Scientist: The target is an ANTAR domain-containing protein from Actinomycetes.

Target sequence: MNDDDQEFVEHWCMQVGTRAVSGSPLLGLAGLCLGHTARRFGHLSDEALALAQSLAARAEVDPSDVDGRALDGLDDVRSFLHLW

Starting minibinder: SLSKEEIRKAARKAKEAALEDKASGELSDEEADRIIELLDKVIAEGTLDAIYKLLEKGDLSPTDEAALLAVMFQIPDLQ

Modelled complex:
Amino acid sequence: MNDDDQEFVEHWCMQVGTRAVSGSPLLGLAGLCLGHTARRFGHLSDEALALAQSLAARAEVDPSDVDGRALDGLDDVRSFLHLW
Amino acid sequence: SLSKEEIRKAARKAKEAALEDKASGELSDEEADRIIELLDKVIAEGTLDAIYKLLEKGDLSPTDEAALLAVMFQIPDLQ
Repeated sequence: MNDDDQEFVEHWCMQVGTRAVSGSPLLGLAGLCLGHTARRFGHLSDEALALAQSLAARAEVDPSDVDGRALDGLDDVRSFLHLW
Repeated sequence: SLSKEEIRKAARKAKEAALEDKASGELSDEEADRIIELLDKVIAEGTLDAIYKLLEKGDLSPTDEAALLAVMFQIPDLQ
């Protein structure tokens, strides 16, 4: 695994996940991609982890805000990072 | 709302950008070629469904997924 690849991935997931408007399908996809990142690299930065949790929480509260793919992403984060 | 032709136009514009990023070295040849392959499917179909299906199945590396997120974020109706 190349550390530069993970920085690139987290950067764009963060840019998209913090900037897309409510209801955008890109919010769910950003969360899902963070889950795939955790699966591939076995680690997320603190900022990326916080975003994955925030997008999933938003999806639980209102699926029309962030779709359920963010929940799938957080499931992968939990599974592959063994944090809780 | 986006017609098929509006989606195709956005995908062609993104393909030109990916080719420029490949030429400048901002994307590796492998990254650019995978992005272009998926954009060609969008151009052919006029929908983003092929990309969404691949992202959901995990058939792409996270690097390729992130590049596609970055490109799709530039499509105005997806932001």

All structures and binding outcomes here, however plausible, are computed predictions rather than measurements.

The first mutant changes binder Glu31 to Ala and Thr63 to Ser. Glu31 in helix 2 lies near target Asp5, and Thr63 in helix 4 rests on target Phe8. True or false: predicted binding falls below that of the starting design.

Colleague: False; it is predicted to bind far better and becomes the current lead. Ala31 has no steady contact, Ser63 grazes target Asp5, Phe8 and Val9, and binder Leu69 gains target Cys13 and Val16. Relieving repulsion between two acids may help, but neither mutation is tested alone.

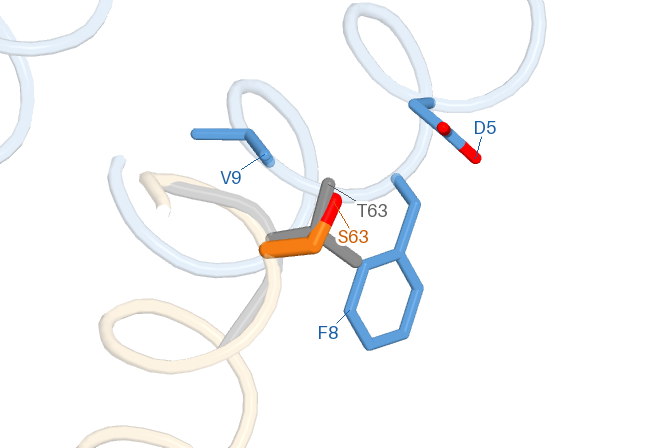
Binder Thr63 to Ser beside target Asp5, Phe8 and Val9, with the old side chain gray, the new one orange and target residues blue. Here and below, any dashes link polar atoms that lie close in one sampled model; a bond that most other predictions lack is treated as absent in the text.

Scientist: Next is Ser61 to Trp, at a binder loop position that just brushes target Arg40. Is this predicted to be a worse binder than the current lead?

Colleague: No, it is predicted to bind better, and the mutation is kept. Trp61 lies against target Arg40, plausibly because a broad aromatic ring suits arginine's flat, charged end. Binder Leu27 gains target Asp5 and Phe8, and binder Ser28 hydrogen-bonds to that Asp5, although some packing on target Pro25 and Leu29 is lost.

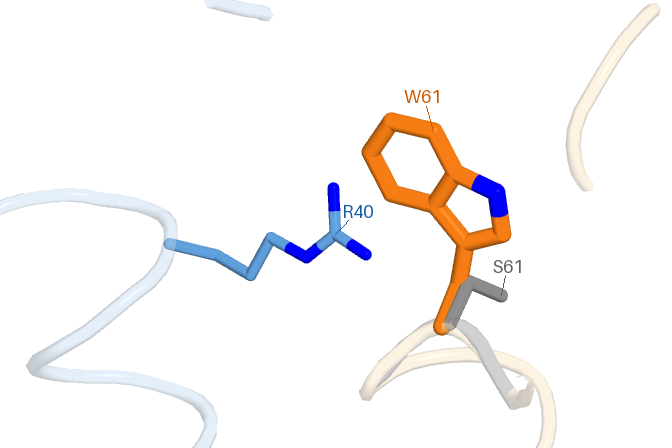
Binder Ser61 to Trp beside target Arg40.

Scientist: Now take Met72 to Asp with Gln79 to Asn. Met72 in helix 4 touches target Leu26 and Leu29, while the terminal Gln79 shares a backbone hydrogen bond with target Val21. Does the modelled binder become less sticky?

Colleague: Yes, far less sticky in the prediction, so both are dropped. Asp72 retains only target Leu26, and Asn79 loses the hydrogen bond. Placing a charge against leucine is probably costly, though either change could be responsible.

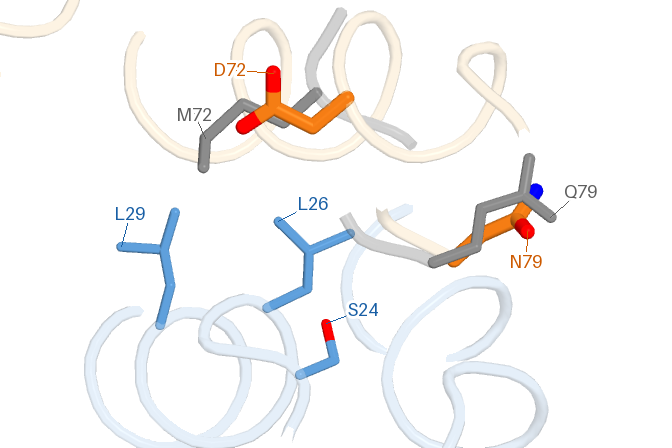
Binder Met72 to Asp and Gln79 to Asn, with target Ser24, Leu26 and Leu29.

Scientist: Leu78, in the binder's tail, makes a backbone hydrogen bond to target Ser24. True or false: with Leu78 to Ser, expected binding falls short of the current lead's.

Colleague: True, it is expected to bind far less well. Ser78 only skims target Leu26, and the tail's bonds to target Ser24 and Val21 both disappear. The leucine side chain may hold the tail where its backbone can make those bonds.

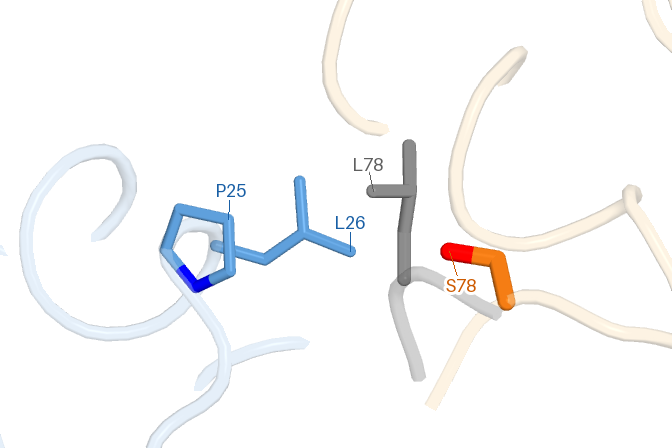
Binder Leu78 to Ser near target Pro25 and Leu26.

Scientist: Ala17 in binder helix 1 has no steady target contact. Is predicted binding worse after Ala17 to Glu?

Colleague: No, it is predicted to be about the same, and the current lead stays. Glu17 scarcely reaches target Trp12, so it probably sits too far out to matter much.

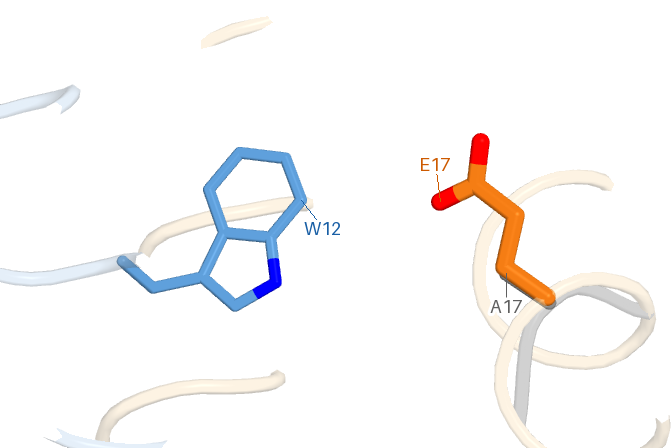
Binder Ala17 to Glu near target Trp12.

Scientist: The binder's loop residue Ser28 hydrogen-bonds to target Asp5 through both backbone and side chain. With Ser28 to Tyr, does the binder become less sticky?

Colleague: Yes, its predicted grip is much weaker. Tyr28 only grazes target Met1, while binder Leu27 and Ile35 both leave target Phe8. A bulky ring probably cannot reproduce serine's short-range bonding, which seems to secure this loop.

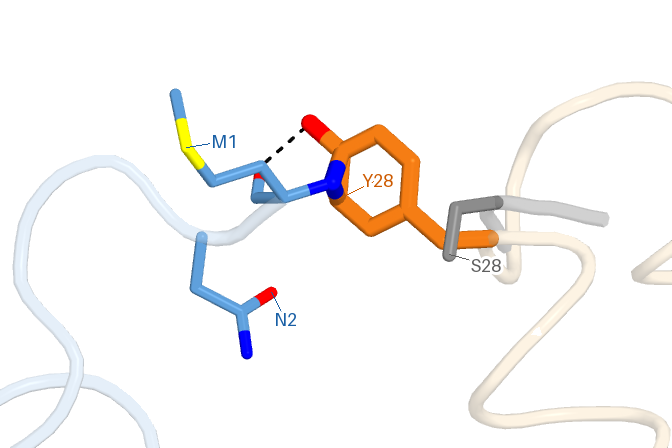
Binder Ser28 to Tyr near target Met1 and Asn2, with the old binder laid onto the new pose.

Scientist: Phe73 in binder helix 4 sits against target Val16, Arg19 and Leu26. True or false: Phe73 to Thr weakens predicted binding.

Colleague: True, computed binding is far worse. Thr73 keeps only target Val16, and the tail's bond to target Val21 goes. Threonine seems too short to span this patch.

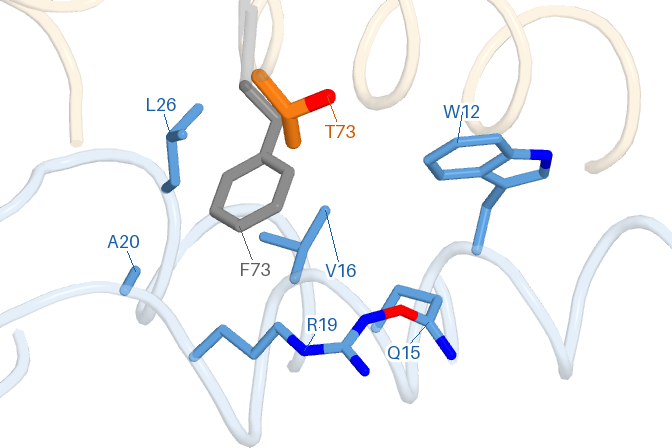
Binder Phe73 to Thr among target residues including Val16, Arg19 and Leu26.

Scientist: Another mutant changes that same Phe73 to Leu, along with Ala67 to Trp, a helix 4 position that brushes target Phe8. Is it a worse binder than the current lead?

Colleague: Yes, it is predicted to bind far worse. Trp67 meets target Phe8, and Leu73 touches target Trp12, Gln15 and Val16, leaving Arg19 and Leu26. Binder Leu27 and Ser28 lose contacts too. Tryptophan may crowd them out, or the ring at 73 may be missed; the effects cannot be separated.

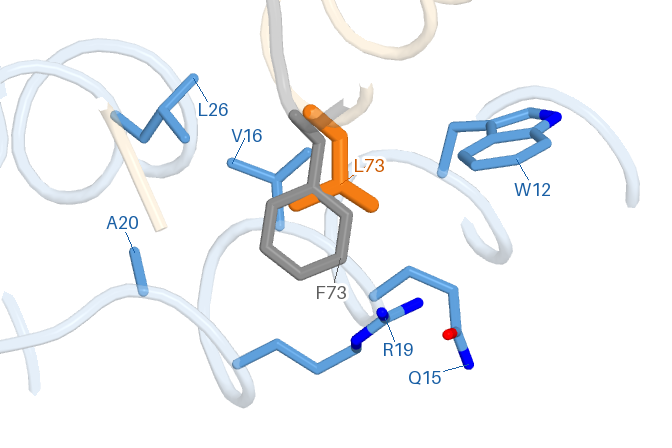
Binder Phe73 to Leu among target residues including Trp12, Gln15 and Val16.

Scientist: And with Phe73 to Tyr alone, at that same patch, does the binder become less sticky?

Colleague: No, it is modelled as about equally sticky, and the current lead keeps Phe. Tyr73 still covers target Val16, Arg19 and Leu26. That suggests the aromatic ring is what matters, with the hydroxyl adding little.

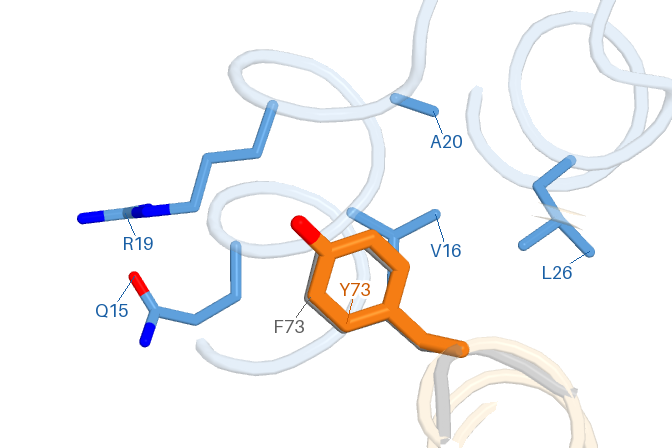
Binder Phe73 to Tyr with target Gln15, Val16, Arg19, Ala20 and Leu26.

Scientist: Ile35 in binder helix 2 leans on target Phe8. True or false: with Ile35 to Leu, the binder no longer matches the current lead.

Colleague: True, predicted binding drops sharply. Leu35 has no steady target contact, and binder Leu27 and Ser28 lose contacts with target Asp5. Since the two side chains are equal in size, the position of the branch probably matters.

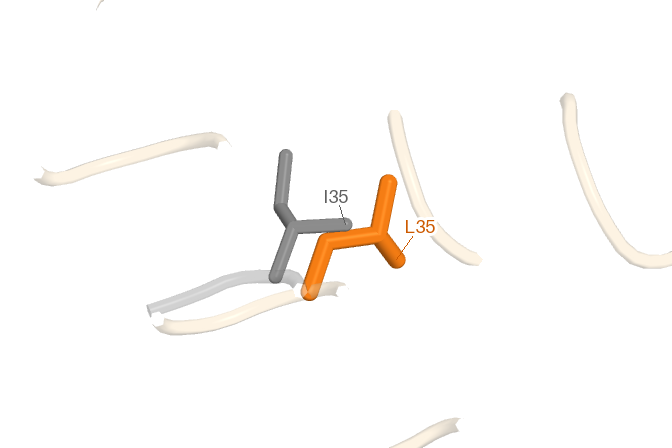
Binder Ile35 to Leu, with the old binder laid onto the new pose and no target residue close enough to draw.

Scientist: Back to binder Leu78, with its backbone bond to target Ser24. Is the binder worse after Leu78 to Phe?

Colleague: Yes, far worse by prediction. Yet Phe78 keeps that bond and adds packing against target Pro25 and Leu26. The contacts do not explain this loss.

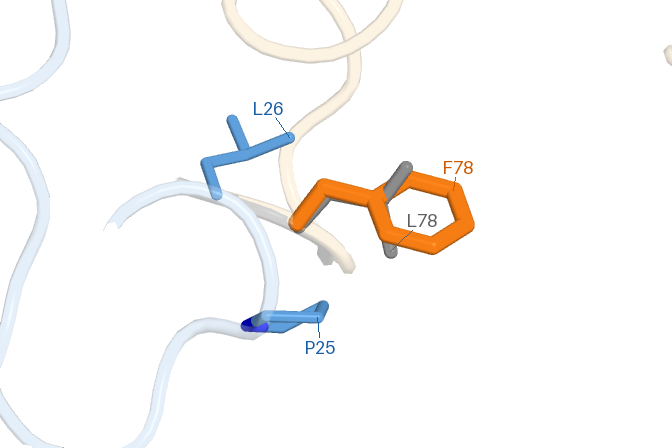
Binder Leu78 to Phe beside target Pro25 and Leu26.

Scientist: Consider Leu27 to Phe with Ala67 to Gly. The binder's loop residue Leu27 rests on target Asp5 and Phe8, and Ala67 grazes that Phe8. Does stickiness fall?

Colleague: Yes, the mutant is expected to be far less sticky. Gly67 still grazes target Phe8, but Phe27 has no steady contact, and binder Ser28 loses its backbone bond. The ring may fit poorly, or glycine may loosen helix 4; neither is tested alone.

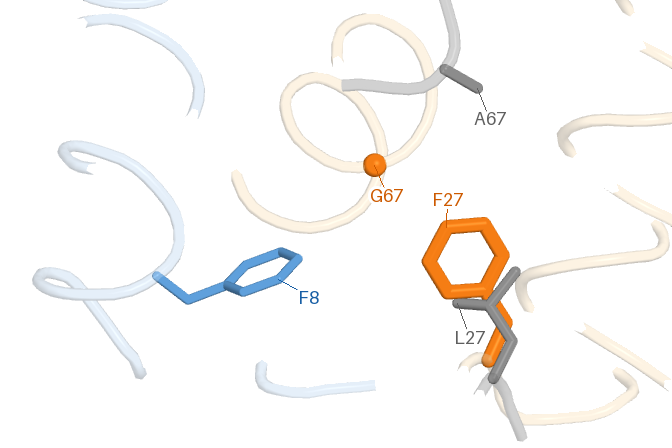
Binder Leu27 to Phe and Ala67 to Gly near target Phe8, with the old binder laid onto the new pose.

Scientist: Asp21 in binder helix 1 only just reaches target Phe8. True or false: Asp21 to Val binds less well than the current lead.

Colleague: True, it is predicted to bind far less well. The valine makes no steady contact. Binder Leu27 and Ser28 lose contacts around target Asp5, while packing returns at target Pro25 and Leu29. Perhaps the aspartate helps indirectly by positioning the nearby loop.

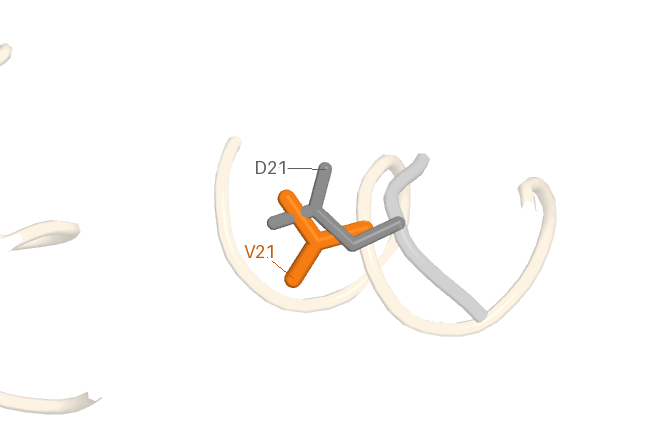
Binder Asp21 to Val, with the old binder laid onto the new pose and no target residue near enough to show.

Scientist: Now pair Ser28 to Asn with Ala70 to Trp. Binder Ser28 bonds to target Asp5, and Ala70 in helix 4 sits against target Trp12. Is this a worse binder?

Colleague: Yes, modelled binding is far worse. Asn28 hydrogen-bonds to target Asp4 and Asp5, and Trp70 still meets target Trp12, but binder Ala66 loses target Phe8. The added bulk may wedge the helix away, though the asparagine could also contribute.

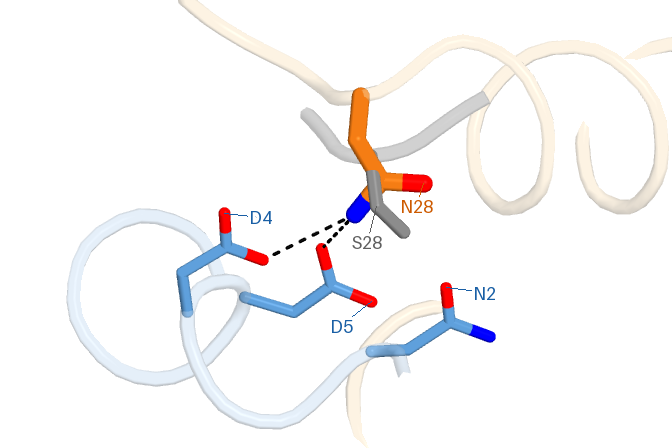
Binder Ser28 to Asn with target Asn2, Asp4 and Asp5.

Scientist: Leu69 in binder helix 4 touches target Leu29 and Cys33 in the current lead. With Leu69 to Met, does the binder become less sticky?

Colleague: No, it is predicted to be stickier, and this mutant becomes the current lead. Met69 keeps both contacts and also reaches target Cys13, Val16 and Ala30. Its longer, flexible chain probably fills the hydrophobic space between the target's helices more fully.

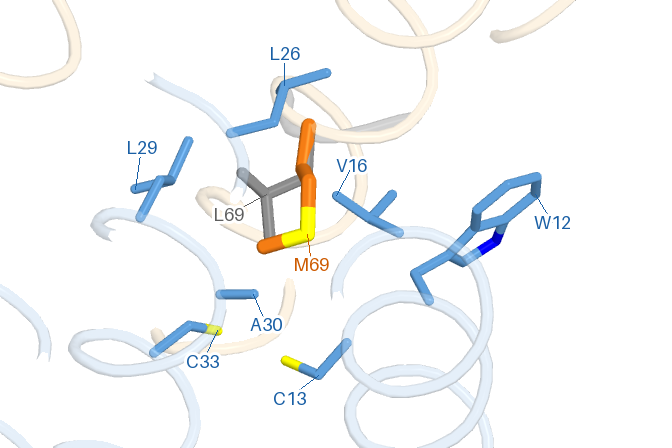
Binder Leu69 to Met among target residues including Cys13, Val16, Leu29, Ala30 and Cys33.

Scientist: Binder Ala70 still rests on target Trp12. True or false: with Ala70 to Asp, predicted binding falls below the current lead's.

Colleague: True, it is predicted to be far worse. No reliable bound arrangement emerges, so the new contacts are unknown. A likely reason is the cost of burying a charge against the tryptophan ring.

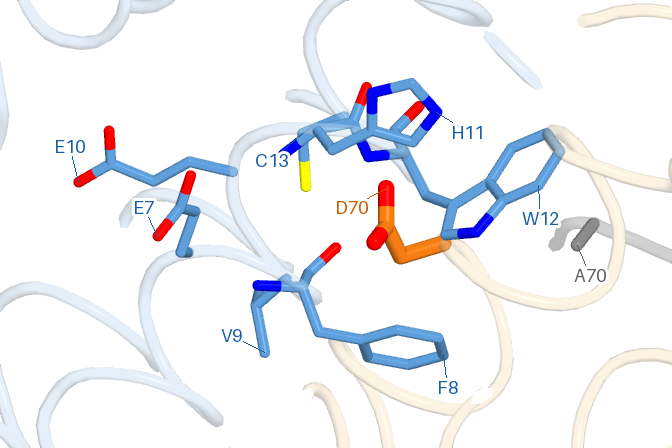
Binder Ala70 to Asp near target Phe8, Val9, Trp12 and Cys13, with the mutant laid onto the earlier design's pose.

Scientist: Ser63 in binder helix 4 now lies against target Phe8. Is the binder worse after Ser63 to Leu?

Colleague: Yes, it is computed to bind far worse. Leu63 still touches target Phe8, while binder Leu55 loses target Leu29 and binder Leu60 gains target His36 and Arg39. Space here may be tight, though the contacts give no clear explanation.

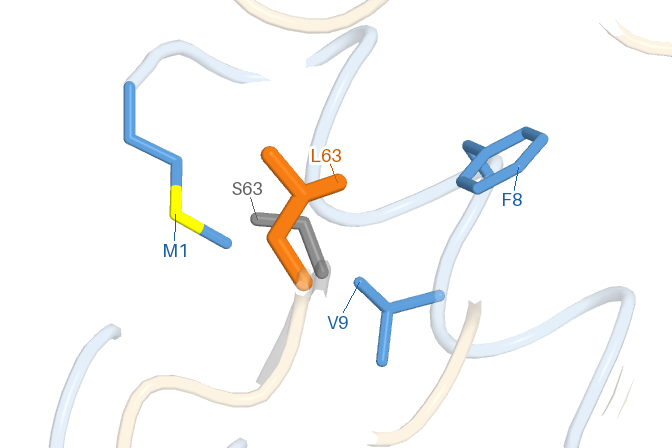
Binder Ser63 to Leu with target Met1, Phe8 and Val9.

Scientist: Pro62, at the start of binder helix 4, nestles among target Met1, Val9, His36, Thr37 and Arg40. Does Pro62 to Ile make the binder less sticky?

Colleague: Yes, far less sticky in the prediction. Ile62 keeps target Val9, His36 and Arg40, but the binder shifts, and its Leu27 and Ser28 lose contacts. Proline's compact, rigid ring probably both fits this hollow and sets the start of the helix.

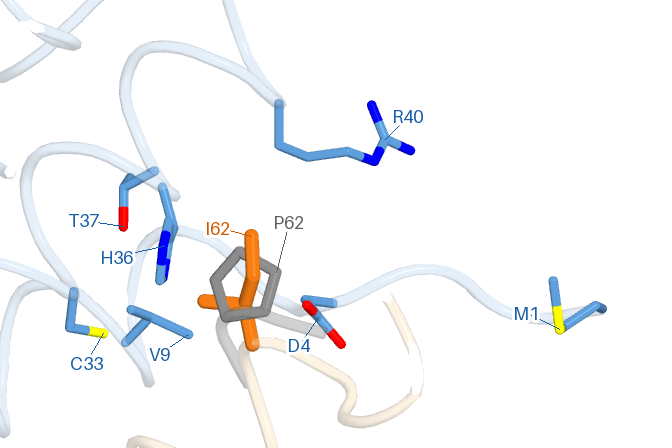
Binder Pro62 to Ile among target residues including Met1, Val9, His36, Thr37 and Arg40.

Scientist: Which design comes out best overall?

Colleague: The one carrying Glu31 to Ala, Thr63 to Ser, Ser61 to Trp and Leu69 to Met. It is predicted to bind far better than the start, with a confidently modelled interface.

Final sequence: SLSKEEIRKAARKAKEAALEDKASGELSDEAADRIIELLDKVIAEGTLDAIYKLLEKGDLWPSDEAALMAVMFQIPDLQ

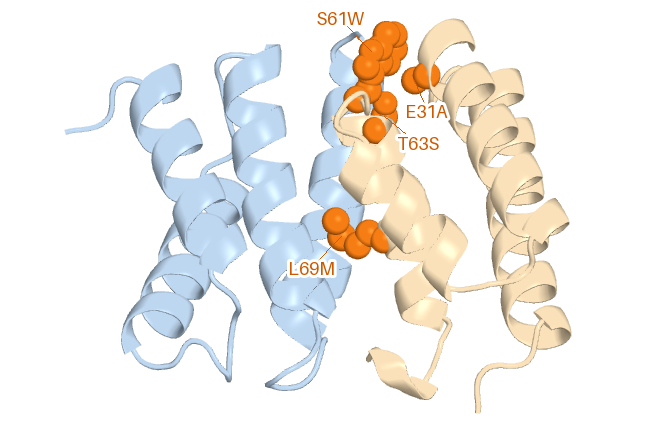
The whole final complex, with the target pale blue, the binder pale orange and side chains that differ from the start as orange spheres.

Scientist: What does this target want from a binder?

Colleague: The predictions favor a largely hydrophobic face on binder helix 4, with side chains sized to each site. That means proline at 62, flexible methionine at 69 between the target's helices, and Phe or Tyr at 73 across target Val16, Arg19 and Leu26. Small residues at 63, 66 and 70 appear to suit the rings of target Phe8 and Trp12. Binder Glu65 hydrogen-bonds to target His36, while binder Met72 and Leu55 cover target Leu26 and Leu29, respectively.

Around that helix, the predictions favor binder Trp61 against target Arg40, and binder Leu27, Ser28 and Ile35 around target Asp5 and Phe8. They also favor keeping binder Asp21, along with Leu78 in the tail that bonds to target Val21 and Ser24.

They argue against acids on the hydrophobic face, bulk at binder positions 28 and 63, and possibly an acid at 31 near target Asp5. Added contacts or a similar side chain are no guarantee: both Leu78 to Phe and Ile35 to Leu sharply weaken predicted binding.